Designing a nanobody against a Roseateles response regulator

How does a binder grip a surface built largely of hydrocarbon side chains, with arginines among them? Nonpolar groups must be matched by shape, leaving mainly backbone atoms and charged residues as polar partners. That is the problem at this site on a response regulator transcription factor from unclassified Roseateles. All structures and verdicts here come from computed predictions of the interface, not from measurements.

Target: MASVIVIDEDEPVRALLAEWLAAAGHDVVLAQRGASGGGTAVALVVIDLPRPRERGAALLAPLRVAWPGVRIVGLSTQLRASLPPGSPLLRELGLARLLAKPCTRAELLAAVDAALHPR

Starting nanobody: QVQLVESGGGLVQAGGSLRLSCAASGYTDGILAMGWFRQAPGKEREGVAAMNTGTGYTLYADSVKGRFTISRDKGKNTVYLQMDSLKPEDTATYYCAAFFLSPSGIFEFQWGQGTQVTVSS

The two are predicted to dock like this:
């Protein structure tokens, strides 16, 4: 069984995103899962990227070695609108999606579903 | 907290070699991965190499593959970047980063202060 991890320094936002994902049926792993790597695979990371062009590569590289093959959905207040699929920045950073913050519950769930179930 | 201290930067001629070190101290039990990134003046910061500190799995940027090697000591809290066949375009400030699960239960990133690498032609 694969899990979803939410990474955001803003605790209320992190909690809201986790609640939305859990209510939709995702297995959301919050922090402190030191034993979670033993029996649980991480399929997807939802991560806040405050400066995706400037700092995104540095933040994302360790995630890929921590969880090889993981899919990543980014969120950023730096964007005025979510990036369309196929945008060059998505390929450059290896992101499935990059959403503008704030996003709606529907927008988050659609991006996560697309990331987990690519056509 | 985790503290990261880089060392080993310097001036070297093209074709030369340098070895960078990054020592982690403080709360190190939660470290999941460590890596190197670099930023040249006027350019965006880019990832160079990263390592899963538990399994040893590594990733490299295409631009350094075959020339740079990330490794660690047996103590697990120091990672190295061996940089061979250096080119002038490798000139940058090199930063160590750690990704870890904090004692408070939050996934976090920590950055080092950076060390300058200058490759002259």
């Amino acid at each position: 069984m694969a899990s979803v991890i939410v990474i955001d320094e803003d605790e209320p936002v992190r909690a809201l995103l986790a609640e939305w994902l859990a209510a939709a049926g995702h297995d959301v792993v919050l922090a402190q899962r030191g034993a979670s790597g033993g029996g649980t695979a991480v399929a997807l990371v939802v991560i806040d990227l405050p400066r995706p062009r400037e700092r995104g590569a540095a933040l994302l590289a360790p995630l890929r070695v921590a969880w090889p093959g993981v899919r990543i959905v980014g969120l950023s207040t730096q964007l005025r609108a979510s990036l369309p699929p196929g945008s060059p920045l998505l390929r450059e950073l290896g992101l499935a999606r990059l959403l503008a913050k704030p996003c709606t519950r529907a927008e988050l769930l659609a991006a996560v579903d697309a990331a987990l179930h690519p056509r | 907290q985790v503290q990261l201290v880089e060392s080993g930067g310097g001036l070297v001629q093209a074709g030369g070699s340098l070895r960078l070190s990054c020592a982690a101290s403080g709360y190190t039990d939660g470290i999941l991965a460590m890596g190197w990134f670099r930023q040249a003046p006027g350019k965006e910061r880019e990832g160079v190499a990263a390592m899963n500190t538990g399994t040893g799995y590594t990733l490299y940027a295409d631009s350094v593959k075959g020339r740079f090697t990330i490794s660690r000591d047996k103590g697990k809290n120091t990672v190295y970047l061996q940089m061979d066949s250096l080119k002038p375009e490798d000139t940058a400030t090199y930063y160590c980063a750690a990704f870890f699960l904090s004692p408070s239960g939050i996934f976090e990133f920590q950055w080092g202060q950076g060390t300058q690498v200058t490759v002259s032609s």

Numbering runs sequentially along each chain, not by an antibody scheme. Residues belong to the nanobody unless marked as the target's.

Initially, Phe99, Phe107 and Phe109 in CDR3 cover a hydrophobic patch including target Ile7, Leu63 and Trp67, while CDR2 gathers around target Val65.

Q: What happens with Met51Leu, Tyr57Val, Phe99Ile and Ile106Glu?

A: Computed binding goes down from the start, and no reliable pose emerges. Tyr57 lay against target Val65 and Pro68, and Phe99 against the hydrophobic patch. Beta-branched replacements may fit these surfaces poorly.

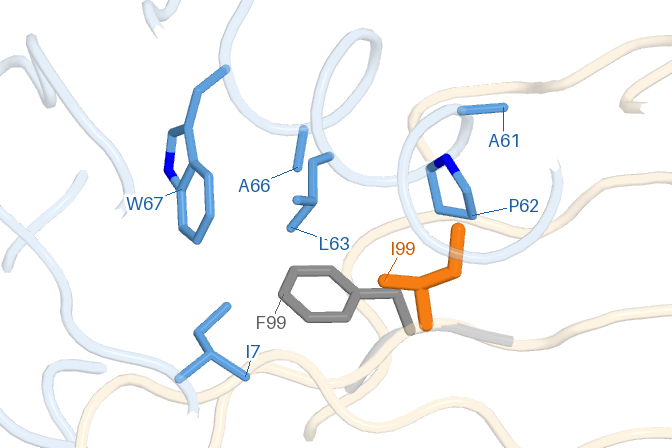
Phe99Ile overlaid on the earlier pose near target Ile7, Leu63 and Trp67, with the old side chain gray, the new orange and target residues blue. Here and below, any dashes link polar atoms that lie close in one sampled model; a bond that most other predictions lack is treated as absent in the text.

Q: How about Ala50Asp, Leu59Phe, Phe99Gly and Leu101Phe?

A: This mutant scores below the start and cannot be placed with confidence. Glycine strips away the ring that met target Pro62 and Trp67, while aspartate brings charge to where Ala50 touched target Val65. Either could be costly.

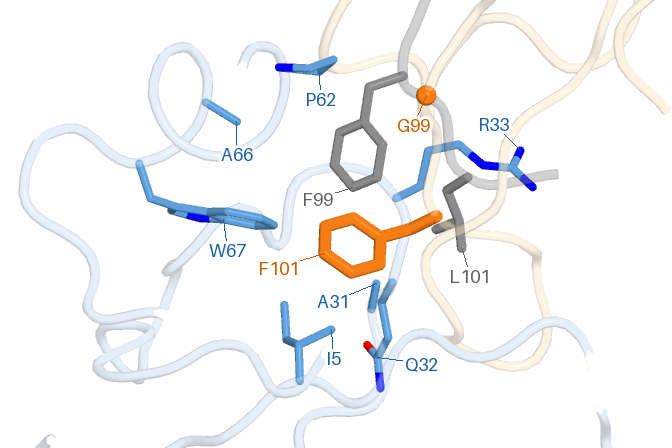
Phe99Gly and Leu101Phe with target Ala31, Pro62 and Trp67.

Q: What do Thr58Glu, Leu101His and Gly105Glu do?

A: They are predicted to diminish binding, leaving the pose uncertain. Leu101 rested on target Ala31, and Gly105 shared a backbone hydrogen bond with that residue. Glycine permits unusual backbone angles, which this bond may require.

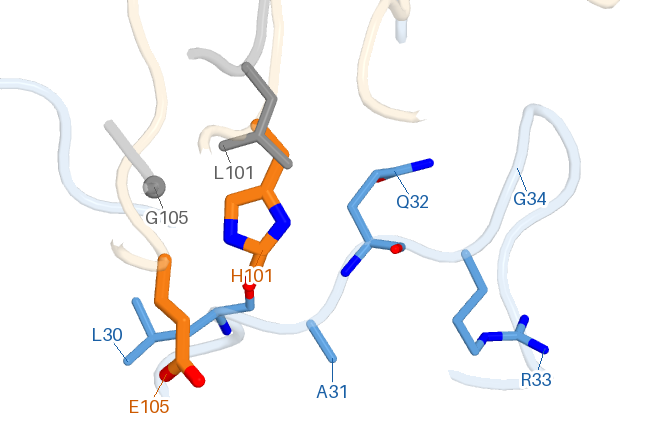
Leu101His and Gly105Glu with target Leu30, Ala31 and Gln32.

Q: Where do Thr58Ala, Leu101Ala and Ile106Trp lead?

A: They are predicted to boost binding, and this mutant becomes the running best. Trp106 keeps isoleucine's contact with target Arg14 and also reaches target Leu30, as Phe107 now does. Ala101 still meets target Ala31, Ala58 only grazes target Val65, and Ala50 gains target Ala61. The broad indole may help, but its effect is not isolated.

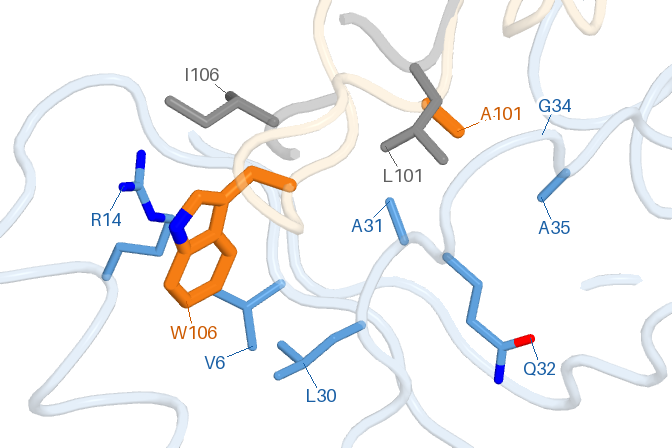
Ile106Trp and Leu101Ala with target Arg14, Leu30 and Ala31.

Q: What should we expect from Ala50Val and Phe99Tyr?

A: The pair is predicted to be deleterious. Val50 loses alanine's contact with target Pro62, and residue 99 leaves target Ile7, Leu63, Ala66 and Trp67 for target Leu59 and Pro62. The nanobody shifts, and Gly105 loses its hydrogen bond. Perhaps the added hydroxyl or the bulkier valine cannot be accommodated.

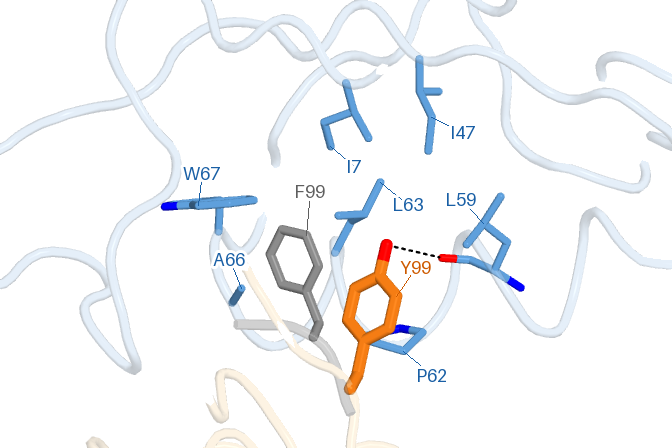
Phe99Tyr with target Ile7, Leu59, Pro62 and Trp67.

Q: How do Tyr27Arg, Gly30Phe, Ala50Glu and Phe107Ile fare?

A: Computed binding goes down sharply, with no dependable pose. Phe107 spanned target Ile5, Ile7, Leu30, Ala31 and Trp67, a reach isoleucine probably lacks. Glu50 also puts charge where alanine faced the nonpolar target residues Ala61, Pro62 and Val65.

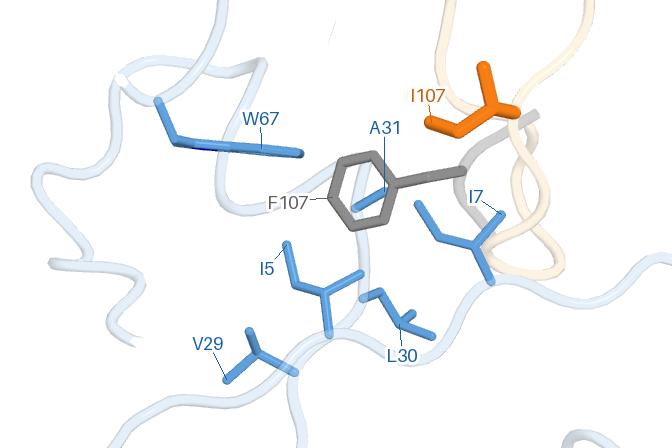
Phe107Ile with target Ile5, Ile7, Leu30 and Trp67.

Q: And Asn52Tyr, Ala58Asp and Trp106Glu?

A: This mutant scores far below the running best, and its placement is unresolved. Asn52 in CDR2 hydrogen-bonded to the backbone of target Val65, a geometry tyrosine is unlikely to copy. Glu106 might attract target Arg14, but gives up the ring that covered target Leu30.

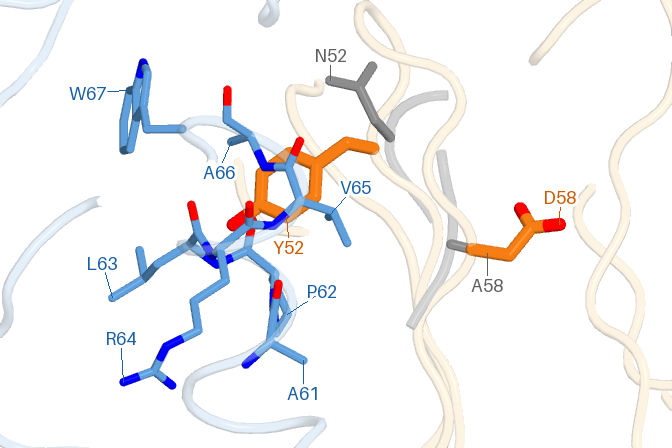
Asn52Tyr and Ala58Asp overlaid on the earlier pose near target Arg64, Val65 and Ala66.

Q: What follows from Gly105Leu with Phe107Ile?

A: They are predicted to diminish binding greatly, and no convincing pose remains. Both original residues held target Ala31, one through its backbone and one through its ring, so this stretch of CDR3 may lose its shape and packing together.

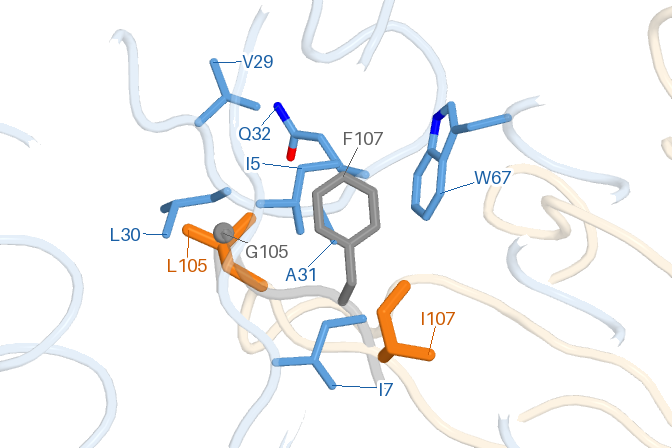
Phe107Ile and Gly105Leu with target Ile5, Ala31 and Trp67.

Q: Which way do Asn52Thr, Leu59Ile and Phe107Val go?

A: The mutant underperforms badly in silico, without a trustworthy pose. Threonine may be too short to reach the backbone of target Val65, and valine too small to stretch from target Ile5 to Trp67. Keeping a residue's polarity does not keep its geometry.

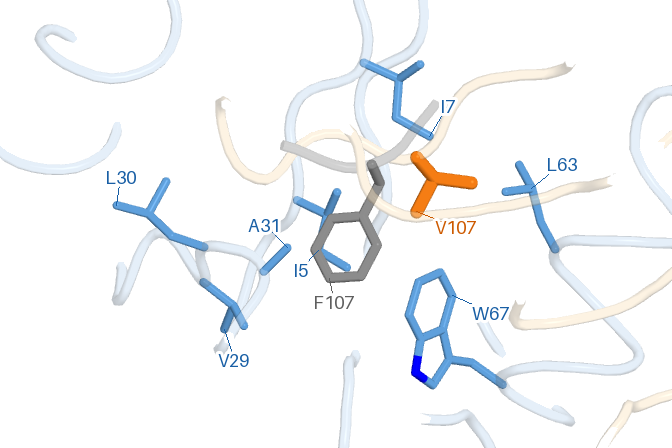
Phe107Val overlaid on the earlier pose near target Ile5, Ile7 and Trp67.

Q: What of Ala33Val, Phe100Tyr, Ala101Asn and Trp106Val?

A: Computed binding goes down. Val106 keeps target Arg14 but loses target Leu30, and residue 33 in CDR1 moves from target Pro62 to target Val65 and Ala66. Asn52 gains a hydrogen bond to the backbone of target Ala66, apparently too little compensation, since Gly105 loses its own and Ala50 parts from target Ala61 and Val65.

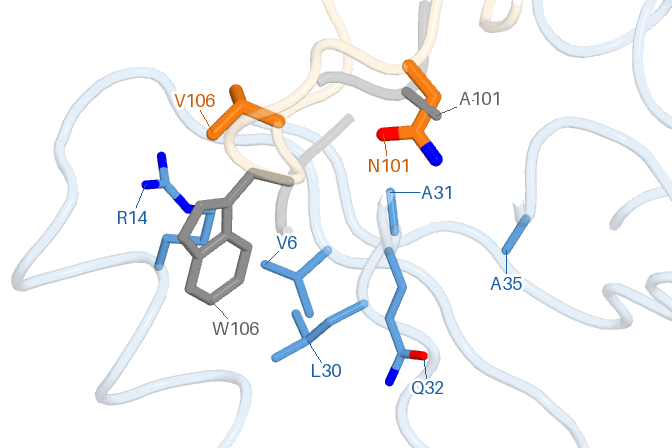
Trp106Val and Ala101Asn with target Arg14, Leu30 and Ala31.

Q: How does the design respond to Gly30Val, Ile31Gln, Ala101Leu and Gly105Trp?

A: The set is predicted to be strongly deleterious, with no settled pose. Gly30 and Ile31 had no lasting contacts, and the start accommodated Leu101. Suspicion therefore falls on replacing the glycine that bonded to target Ala31.

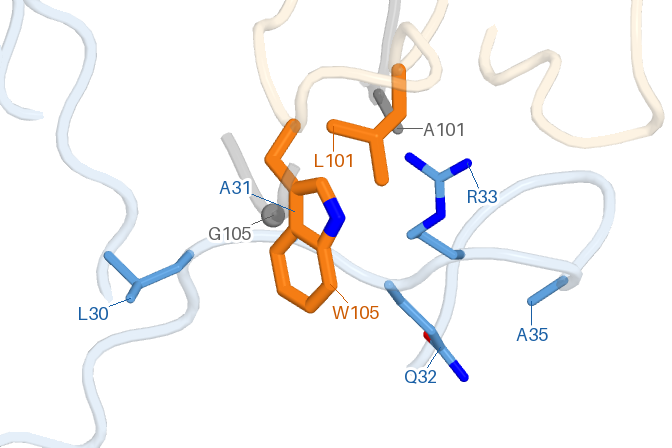
Gly105Trp and Ala101Leu with target Leu30, Ala31 and Gln32.

Q: What comes of Tyr57Trp with Gly105Phe?

A: Computed binding goes down steeply, and the pose is unclear. Tryptophan may be too large for tyrosine's place against target Val65 and Pro68, although losing Gly105 could explain the result by itself.

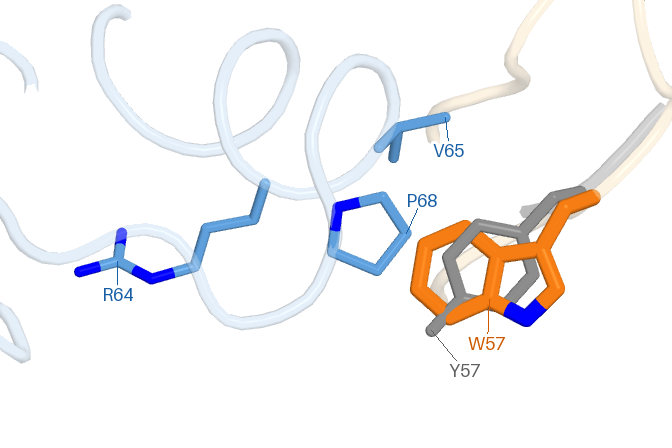
Tyr57Trp with target Arg64, Val65 and Pro68.

Q: What about Asp29Glu, Tyr57Ser and Ala101Met?

A: This mutant scores far below the running best and lacks a credible pose. Asp29 only brushed target Gly34 and Ala35. Likelier causes are removing the ring over target Val65, or crowding target Ala31 with a long methionine.

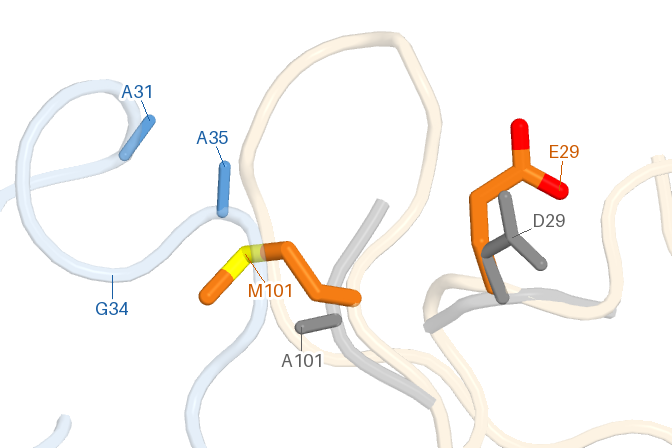
Ala101Met and Asp29Glu with target Ala31, Gly34 and Ala35.

Q: How do Tyr27Arg, Phe99His and Phe109Met compare?

A: They are predicted to diminish binding severely, leaving no reliable placement. Both phenylalanines touched target Leu63 in the hydrophobic patch. Polar histidine may be costly to bury there, and flexible methionine may replace a flat ring poorly.

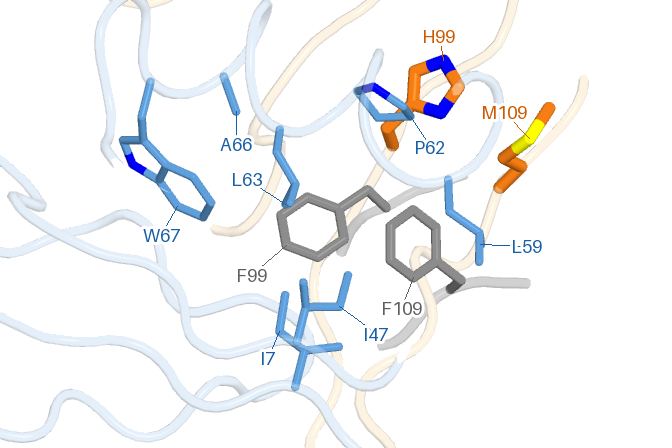
Phe99His and Phe109Met with target Ile7, Pro62 and Leu63.

Q: What happens with Phe99Leu and Trp106Ser?

A: This mutant outperforms the running best in silico and replaces it. Leu99 keeps target Leu63 and Trp67, trading target Ile7 and Ala66 for target Pro62, so a ring is not essential here. Ser106 loses target Leu30 and merely skims target Arg14 and Ala31. A better leucine fit may outweigh that loss, but the contacts alone do not explain the gain.

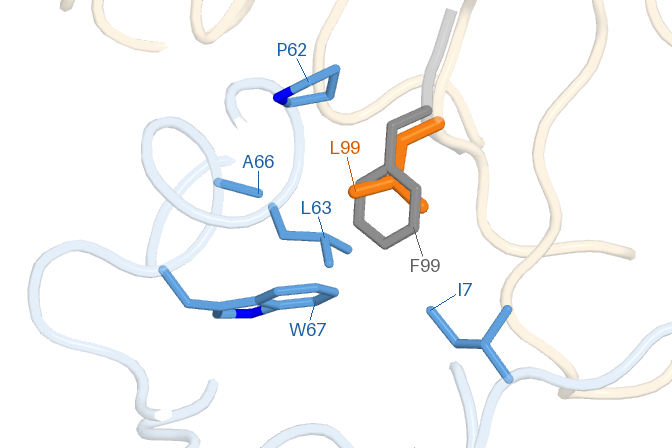
Phe99Leu with target Pro62, Leu63 and Trp67.

Q: Where do Ala58Thr, Ser102Thr and Ser104Gly take us?

A: They are predicted to be deleterious. All three positions have little or no contact before or after. Elsewhere, Ala50 loses target Pro62 and Ala101 loses target Ala31, while the framework gains target Arg53 and Ala58. The contacts offer no clear cause.

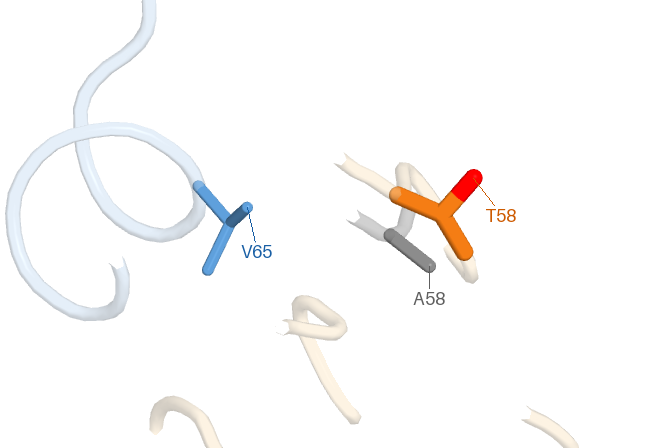
Ala58Thr with target Val65.

Q: What do Tyr57Phe, Leu59Phe, Ser102Asn and Ser106Trp do?

A: Computed binding goes up, making this the running best. Trp106 lies against target Arg14, Ala18 and Leu30, and Glu108 gains a salt bridge to target Arg14. Phe57 keeps target Val65 but not target Pro68, residue 59 switches from target Val65 to target Ala61, and neither Asn102 nor Ala101 holds target Ala31. Engaging the arginine through both ring and charge plausibly helps, though no mutation can be credited alone.

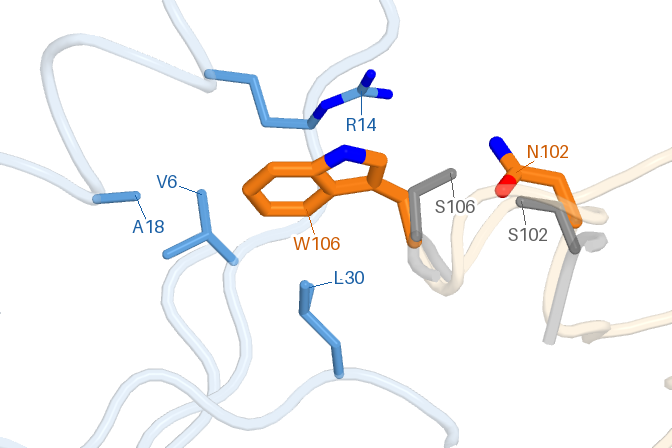
Ser106Trp and Ser102Asn with target Arg14, Ala18 and Leu30.

Q: How do Leu32Ala, Ala33Tyr, Phe59Arg and Phe107His fare?

A: The mutant underperforms heavily in silico, with no dependable pose. Leu32 and Phe107 both leaned on target Trp67, so shrinking one and making the other polar probably weakens that packing. Tyr33 may also crowd target Pro62.

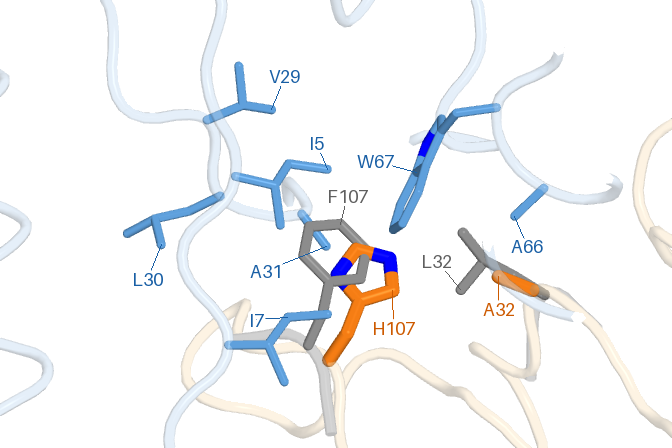
Phe107His and Leu32Ala overlaid on the earlier pose near target Ile5, Ile7 and Trp67.

The overall best carries Tyr57Phe, Thr58Ala, Leu59Phe, Phe99Leu, Leu101Ala, Ser102Asn and Ile106Trp. It scores far above the start, with a confidently predicted interface.

Final nanobody: QVQLVESGGGLVQAGGSLRLSCAASGYTDGILAMGWFRQAPGKEREGVAAMNTGTGFAFYADSVKGRFTISRDKGKNTVYLQMDSLKPEDTATYYCAALFANPSGWFEFQWGQGTQVTVSS

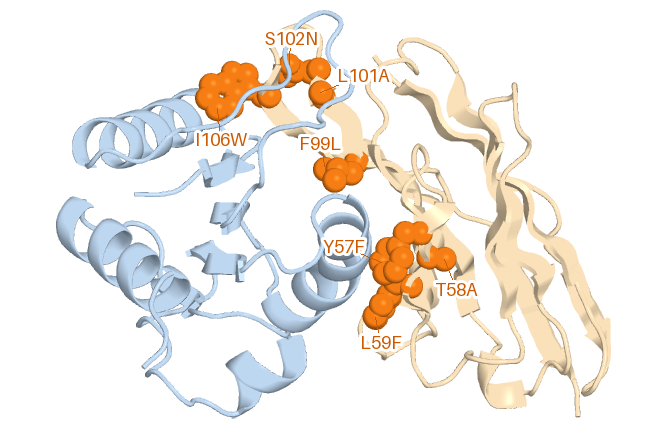
The final complex, with the target pale blue, the nanobody pale orange and side chains that differ from the start as orange spheres.

What, then, does this target want? Because mutations came in groups, each preference is an inference. The predictions favor a hydrophobic CDR3: Phe107 across target Ile5, Ile7 and Trp67, with Phe109 and a leucine or phenylalanine at 99 against target Leu63. Gly105 and Asn52 supply hydrogen bonds to the backbones of target Ala31 and Val65. Trp106 and Glu108 suit target Arg14, although serine at 106 also appears in an improved mutant.

Around this core, the predictions favor Leu32 on target Trp67, small alanines at 33 and 50 against the target helix, phenylalanine or tyrosine at 57, and leucine or phenylalanine at 59. They disfavor mutants that replace Gly105 or Asn52, put charge at 50, make 99 polar, or exchange Phe107 for something smaller or more polar.